The target is a PTS EIIB type-4 domain-containing protein, or one domain of it: MAISFLRIDDRLIHGQMAASWIGSSPCDGIVVVDDDAAANEIQKKVLLSILPSVKTWVFSISEATEKLPKVIESQKQYYVVVRSASALNRLAGQIPQLLKARSKVNVGPLSKRADAIAVNKGQSIVPEEIPAFRQLAGLGFSIEFRLLPDTVAVSWESVAKKLAG

The starting binder is a nanobody: QVQLQESGGGLVQAGGSLRLSCTTSGFNMRDWVLSWFRQAPGEEREFVGAIVIRFDITDYADSVKGRFTISRDNAKNTFYLQMNSLKTEDTAVYYCAAIGIYGFLSALGYSYWGQGTQVTVSS

Here is the predicted structure of the unmutated complex.
Amino acid sequence: MAISFLRIDDRLIHGQMAASWIGSSPCDGIVVVDDDAAANEIQKKVLLSILPSVKTWVFSISEATEKLPKVIESQKQYYVVVRSASALNRLAGQIPQLLKARSKVNVGPLSKRADAIAVNKGQSIVPEEIPAFRQLAGLGFSIEFRLLPDTVAVSWESVAKKLAG
Amino acid sequence: QVQLQESGGGLVQAGGSLRLSCTTSGFNMRDWVLSWFRQAPGEEREFVGAIVIRFDITDYADSVKGRFTISRDNAKNTFYLQMNSLKTEDTAVYYCAAIGIYGFLSALGYSYWGQGTQVTVSS
Repeated sequence: MAISFLRIDDRLIHGQMAASWIGSSPCDGIVVVDDDAAANEIQKKVLLSILPSVKTWVFSISEATEKLPKVIESQKQYYVVVRSASALNRLAGQIPQLLKARSKVNVGPLSKRADAIAVNKGQSIVPEEIPAFRQLAGLGFSIEFRLLPDTVAVSWESVAKKLAG
Repeated sequence: QVQLQESGGGLVQAGGSLRLSCTTSGFNMRDWVLSWFRQAPGEEREFVGAIVIRFDITDYADSVKGRFTISRDNAKNTFYLQMNSLKTEDTAVYYCAAIGIYGFLSALGYSYWGQGTQVTVSS
């Protein structure tokens, strides 16, 4: 499939994450979709520089609405990264083809927050994003919390049961 | 403890030059985003420029491009704002700010700020 990896990461591209995940599935390039990063010249330049051997693009959601349908139809394999579950909901609302192209979503480790809720070893979510995760699952995305390719994953369904109980 | 302290502000005639310093402690400047901001009375704080040493990145606000230059002295843990061809519109309190590269990417804003130094450009 043209999207080989779909990830939520609040740092977009984290050096350790990228080194660990690049070899786990095919990657011809990385597409970052984030309105703030697309509008911030320094942040964009940093993102383009973190993995110099891997071609990276940084799009706003509006730009991605034009570009991602072409990515979905491509013979190449792309990683797509968004900042949050809320951002992925907005992207999926603009690009109906996205769910069918890639339903499996990996959630990366959260940067430090005092109010974060632990969901897996080394992984947390912020409470305000809980409704966004529920909405993605309701749309049919398969959400998993997996720190590294060879570690045990925790599904959103498992997390949601613990949050209710 | 991360600390930032500006120095070098003062009164200068229009067309003149001034160099601000931001002395840092508690982090490695190479792996951080280092920035200058300014705030005129009654205005919102505005971006002036930034440097990311690790990636050899600089960026400047359009209003200062070509007149202001950011540099650093890693041995002194200090970065600078060289201000040339100063205009009365450059009158402001200037702040240095810093954040680690990955904190910057999380869009949390700058984590650490100096106290500010006044620059006054008279006509």

The site is a helix running through target residues E41 to I50, together with neighbouring R11, H14, G15 and R83. The binder's CDR2 lies along the helix, while CDR3 sets F104 and L105 against it and reaches the surrounding residues. All structures and binding outcomes here are computed predictions, not experimental measurements. Each variant is ranked against the parent, meaning the best design so far.

## Trial 1: T58L, D59I and F104Y

The T58L, D59I, F104Y mutant has greatly diminished predicted binding. In the parent, T58 grazes target K45, D59 lies against target E41 and I42, and F104 rests on target I42 and Q43, hydrogen bonding to Q43 through its backbone. The variant cannot be placed reliably, and the three effects cannot be separated. The parent stays.

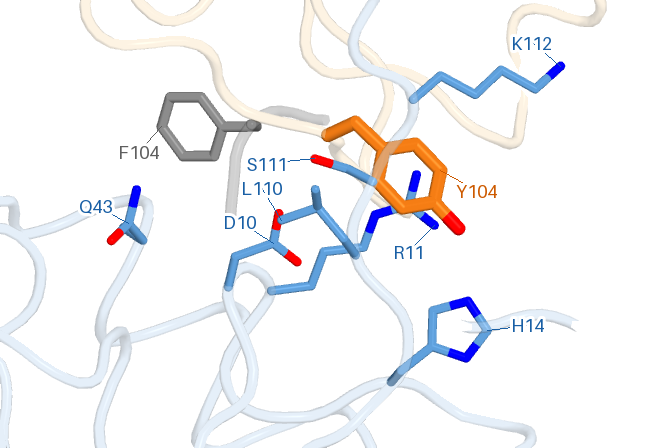
F104Y laid onto the parent's pose, with the old side chain gray, the new one orange and target residues, including R11, H14 and Q43, blue. Dashes in these pictures mark polar contacts in a single prediction; only those that persist from model to model count as bonds in the text.

## Trial 2: S106D

With S106D present, the binder's hold is predicted to loosen sharply. S106 makes a backbone hydrogen bond to target R83, whereas the aspartate variant has no dependable binding position. Target D10 is nearby, so repulsion between carboxylates is a reasonable inference. Serine stays.

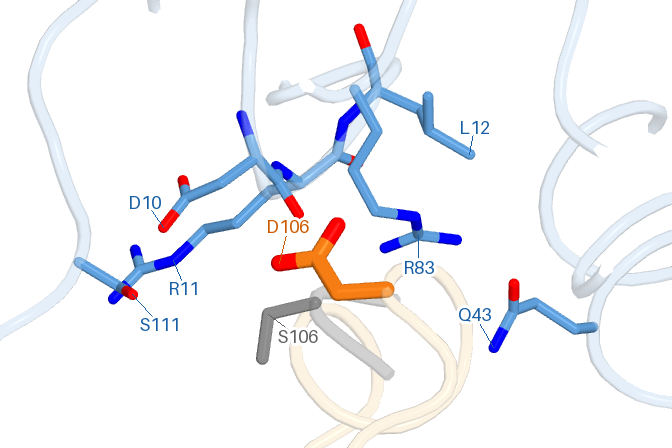
S106D laid onto the parent's pose, near target D10, R11 and R83.

## Trial 3: F55Y and S106R

With F55Y and S106R in place, the nanobody is expected to bind better. Y55 covers target V46, S49 and I50, just as phenylalanine did. Position 106 trades its backbone bond to target R83 for contact with target D10 and R11. A long, positive side chain plausibly suits that aspartate, though neither mutation is tested alone. Both are carried forward.

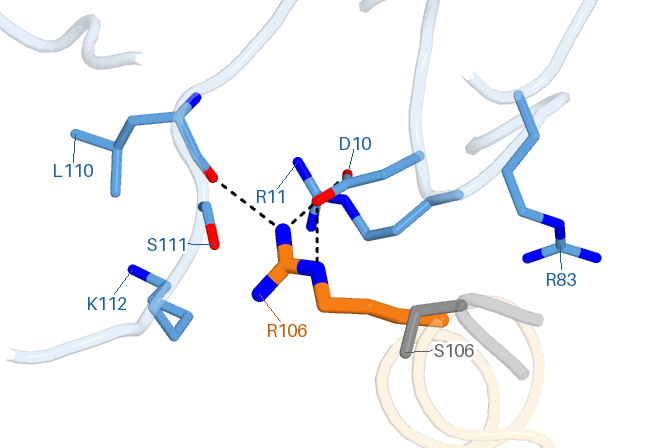
S106R with target D10, R11, R83 and S111.

## Trial 4: Y55L and L105D

In the Y55L, L105D variant, the modelled interaction is strongly disfavoured. The parent's Y55 lies on the target helix, and L105 sits among target R11, V46 and L47, its backbone bonded to target R83. No trustworthy pose emerges after the change. Burying a charge among nonpolar side chains is probably costly, but losing the ring at 55 may matter too. Neither mutation is kept.

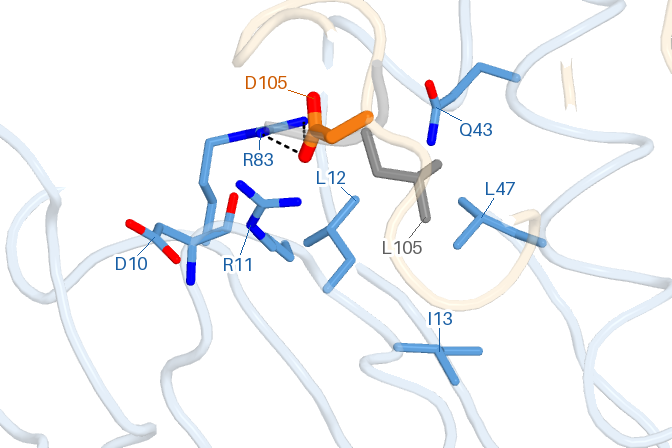
L105D with target R11, Q43, L47 and R83.

## Trial 5: T58Y

Following T58Y, the complex is predicted to be more stable. Threonine and tyrosine make the same hydrogen bond to target K45 through the backbone, so the contacts do not explain the gain. Y58 enters the parent.

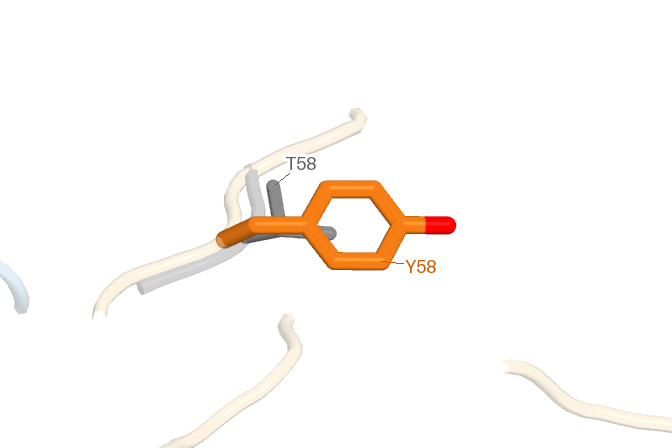
T58Y, with no target residue close enough to be drawn.

## Trial 6: A107G

The A107G mutant shows enhanced predicted binding. Alanine only brushes target D36, Q43 and R83, and glycine still brushes the last two. Removing the methyl group may let the loop settle more comfortably, but no new contact accounts for the result. G107 is carried forward.

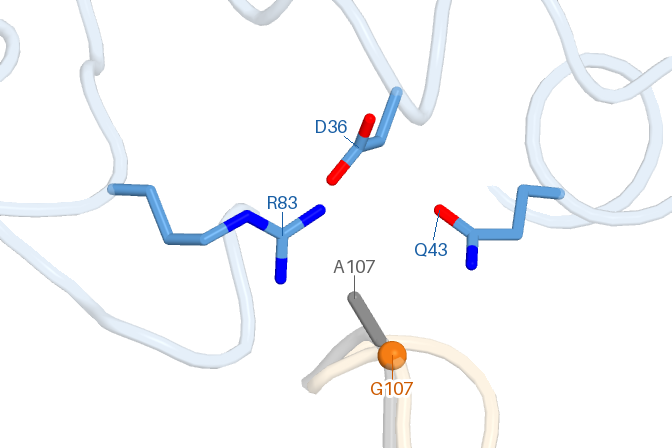
A107G with target D36, Q43 and R83.

## Trial 7: Y58T

With the reversion Y58T, the computed hold on the target stays about the same. The backbone bond to target K45 again persists. In this background the ring seems dispensable, which cautions against reading much into trial 5. The parent retains Y58.

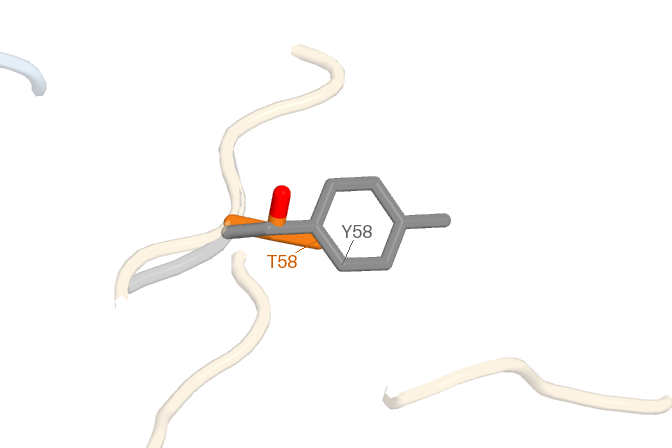
Y58T, with no target residue within drawing distance.

## Trial 8: L105N

With L105N in place, the nanobody is expected to bind far worse. Leucine fits against target R11, Q43, V46 and L47. Asparagine keeps the R11 contact and the backbone bond to target R83, and adds a backbone bond to Q43, but leaves V46 and L47. Elsewhere, binder R106 gains contact with target S111, while binder Y102 loses target H14 and G15. The extra hydrogen bond apparently cannot repay the lost hydrophobic burial, so leucine stays.

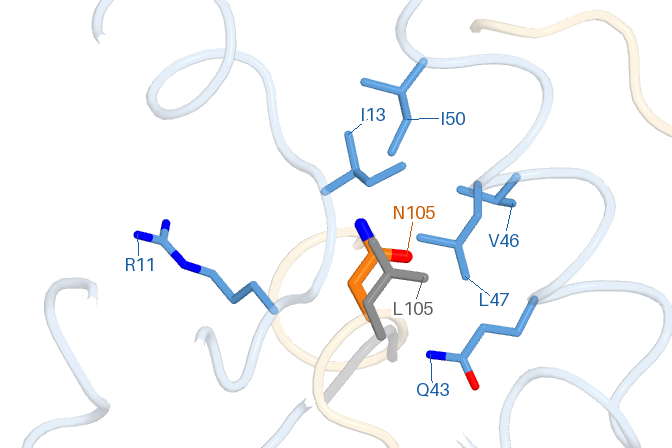
L105N with target R11, Q43, V46 and L47.

## Trial 9: I101S and F104I

In the I101S, F104I variant, the predicted interaction is heavily disfavoured. The parent's I101 only skims target V46, whereas F104 lies against target I42 and Q43. A branched isoleucine may be a poor substitute for that flat ring, but the variant has no reliable pose, and the serine could also be responsible. Both are dropped.

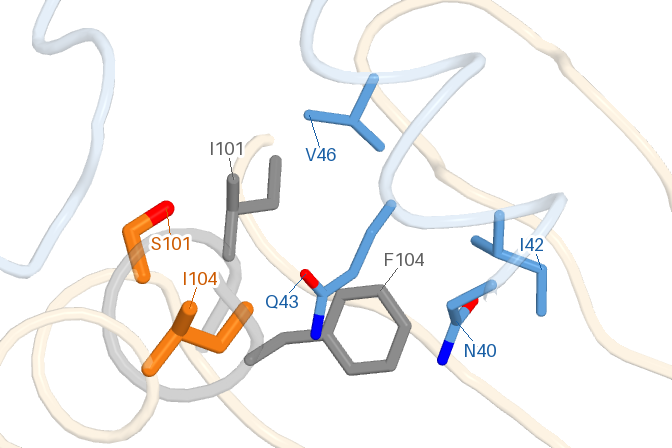
F104I and I101S laid onto the parent's pose, beside target N40, I42, Q43 and V46.

## Trial 10: D59K, I101L and F104Y

Following D59K, I101L and F104Y, the modelled complex is far less stable. The original residues meet the target helix at I42, Q43 and, lightly, V46; where their replacements sit is uncertain. Lysine at 59 might repel target K45. F104Y also appears in trial 1, which casts suspicion on the added hydroxyl without isolating it. The parent is unchanged.

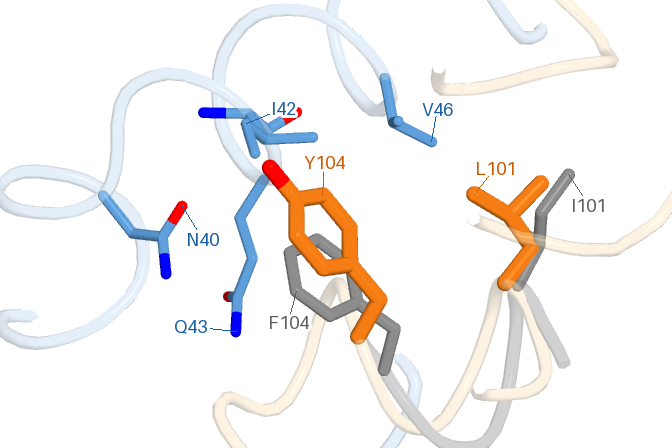
F104Y and I101L laid onto the parent's pose, beside target N40, I42, Q43 and V46.

## Trial 11: Y55N

The Y55N mutant has sharply diminished predicted binding. Tyrosine spans target V46, S49 and I50, but asparagine reaches only S49, to which it hydrogen bonds. Other binder residues shift: V52 and I101 gain contacts on the helix, while F47, I57 and L105 each lose a target contact. This end of the helix seems to need a broad nonpolar surface more than a polar partner. Y55 stays.

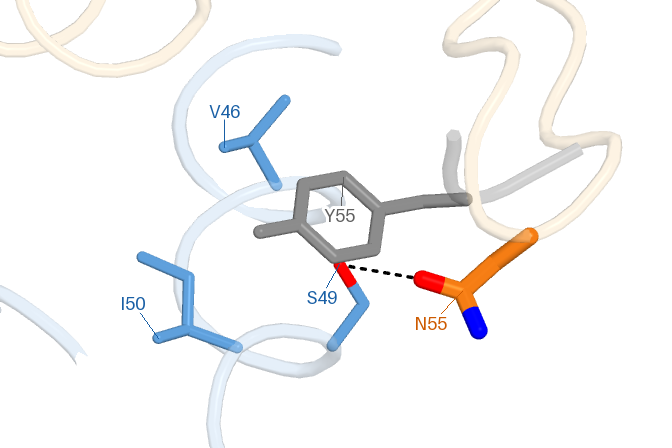
Y55N with target V46, S49 and I50.

## Trial 12: Y55T and I57V

With Y55T and I57V present, the binder's grip is predicted to slacken greatly. In the parent, I57 rests on target K45 and V46, next to the patch under binder Y55. Both replacements are smaller and probably leave the helix poorly covered, although there is no credible pose to confirm this or apportion the loss. Neither is kept.

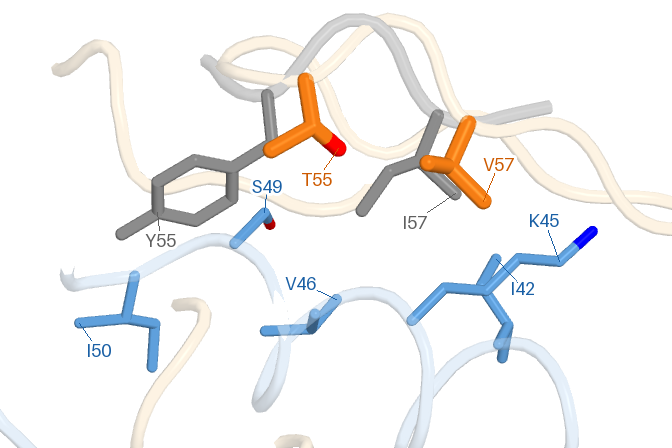
Y55T and I57V with target K45, V46, S49 and I50.

## Trial 13: R106H

With R106H in place, the nanobody is expected to bind much worse. In this parent, R106 forms a salt bridge with target D10 and a hydrogen bond to target S111, despite the like charge of target R11 close by. Histidine hydrogen bonds to D10 and, through its backbone, to target R83, but makes no salt bridge. Binder Y102 also loses its bond to target G15, and binder L105 its contact with target R11. Reach and positive charge are the likely advantages of arginine, consistent with the serine and aspartate results. R106 stays.

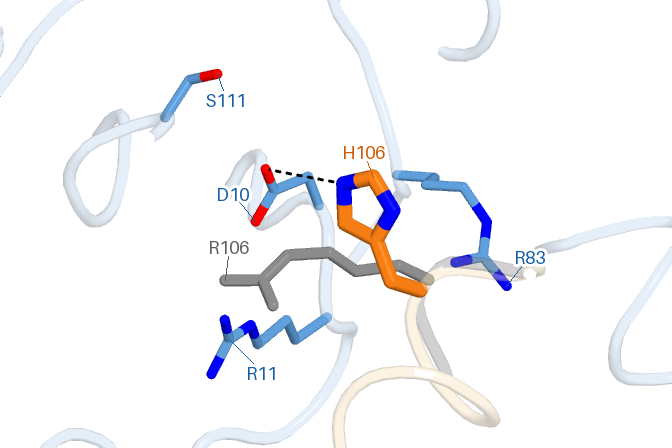
R106H with target D10, R11, R83 and S111.

## Trial 14: Y102W

In the Y102W variant, the computed interaction is disfavoured. Tyrosine lies against target R11 and H14 and hydrogen bonds to the backbone of target G15. Tryptophan keeps only R11, and binder L105 loses its packing against target R11 and Q43. The bulkier ring, lacking a hydroxyl, presumably fits this corner less well. Tyrosine remains.

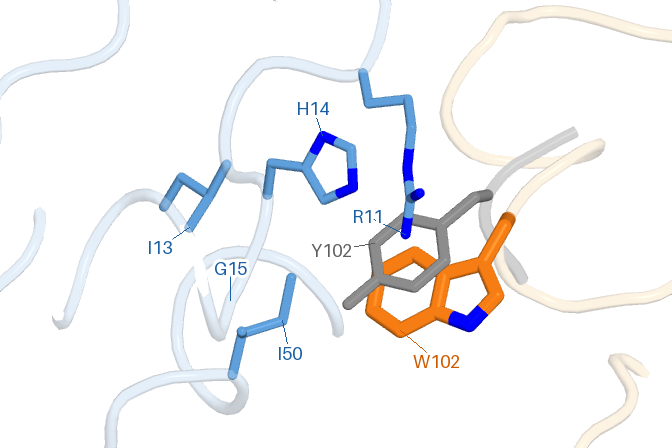
Y102W with target R11, H14 and G15.

## Trial 15: G103D

Following G103D, the predicted complex is more stable. Neither residue makes a persistent target contact in this comparison, so the cause is unclear. Aspartate might restrict the loop's flexibility or complement nearby positive charge. D103 is carried forward.

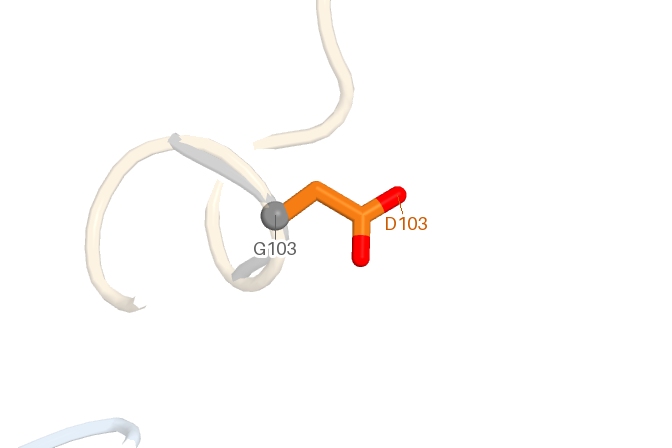
G103D, with no target residue near enough to be drawn.

## Trial 16: W32H, Y58T and G107N

The W32H, Y58T, G107N mutant shows enhanced predicted binding. Position 32, in CDR1, has no lasting target contact before or after, and position 58 keeps its backbone bond to target K45. Where glycine only grazed the surface, N107 lies against target D36 and hydrogen bonds to target D36 and Q43. An amide, able both to donate and to accept, suits these partners, though the gain cannot be assigned to it alone. All three mutations are kept.

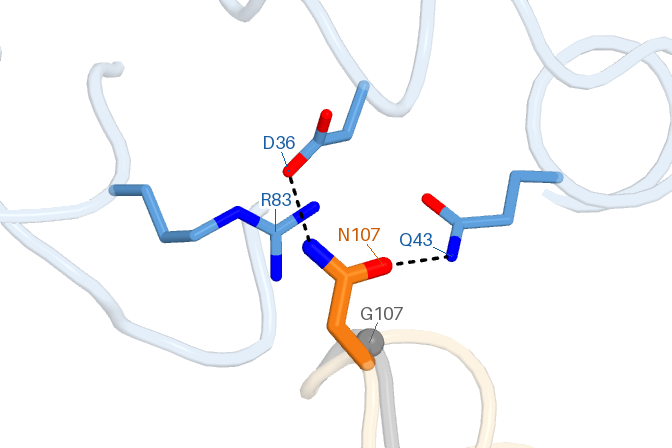
G107N with target D36, Q43 and R83.

## What the target wants

The trial 16 design ranks best overall, with predicted binding far better than the start and a confidently modelled interface. It carries W32H, F55Y, G103D, S106R and A107N: QVQLQESGGGLVQAGGSLRLSCTTSGFNMRDHVLSWFRQAPGEEREFVGAIVIRYDITDYADSVKGRFTISRDNAKNTFYLQMNSLKTEDTAVYYCAAIGIYDFLRNLGYSYWGQGTQVTVSS

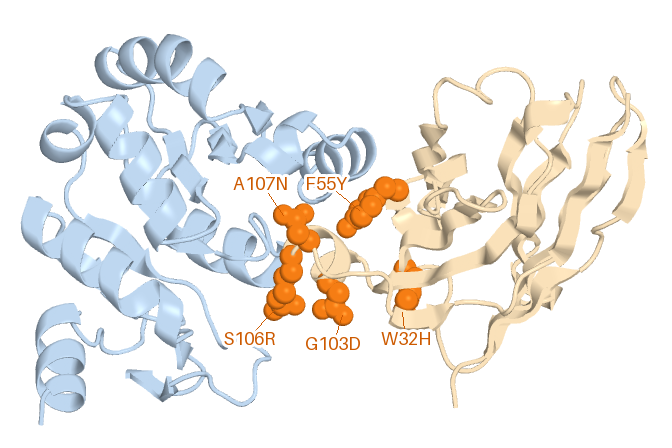
The whole final complex, with the target pale blue, the binder pale orange and side chains that differ from the start as orange spheres.

The predictions favour broad hydrophobic cover of the target helix from I42 to I50. On the binder, that means an aromatic ring at 55 and leucine at 105, both supported by single mutations. F104 and I57 belong to the same surface, though they are changed only in combination, and framework F47 and CDR2 V52 complete it.

Around this core, the predictions favour matched polar groups: tyrosine at 102 for the backbone of target G15, arginine at 106 for target D10 and, less certainly, asparagine at 107 for target D36 and Q43. In the final model, binder D59 and D103 also form salt bridges with target K45 and K112, respectively. Binder position 58 works through its backbone and accepts threonine or tyrosine.

The predictions disfavour small polar residues at binder positions 55 and 105, aspartate or histidine at 106, and tryptophan at 102. New hydrogen bonds accompany better predicted binding when they are added at the edge of an intact hydrophobic core, and much worse predicted binding when they replace part of it.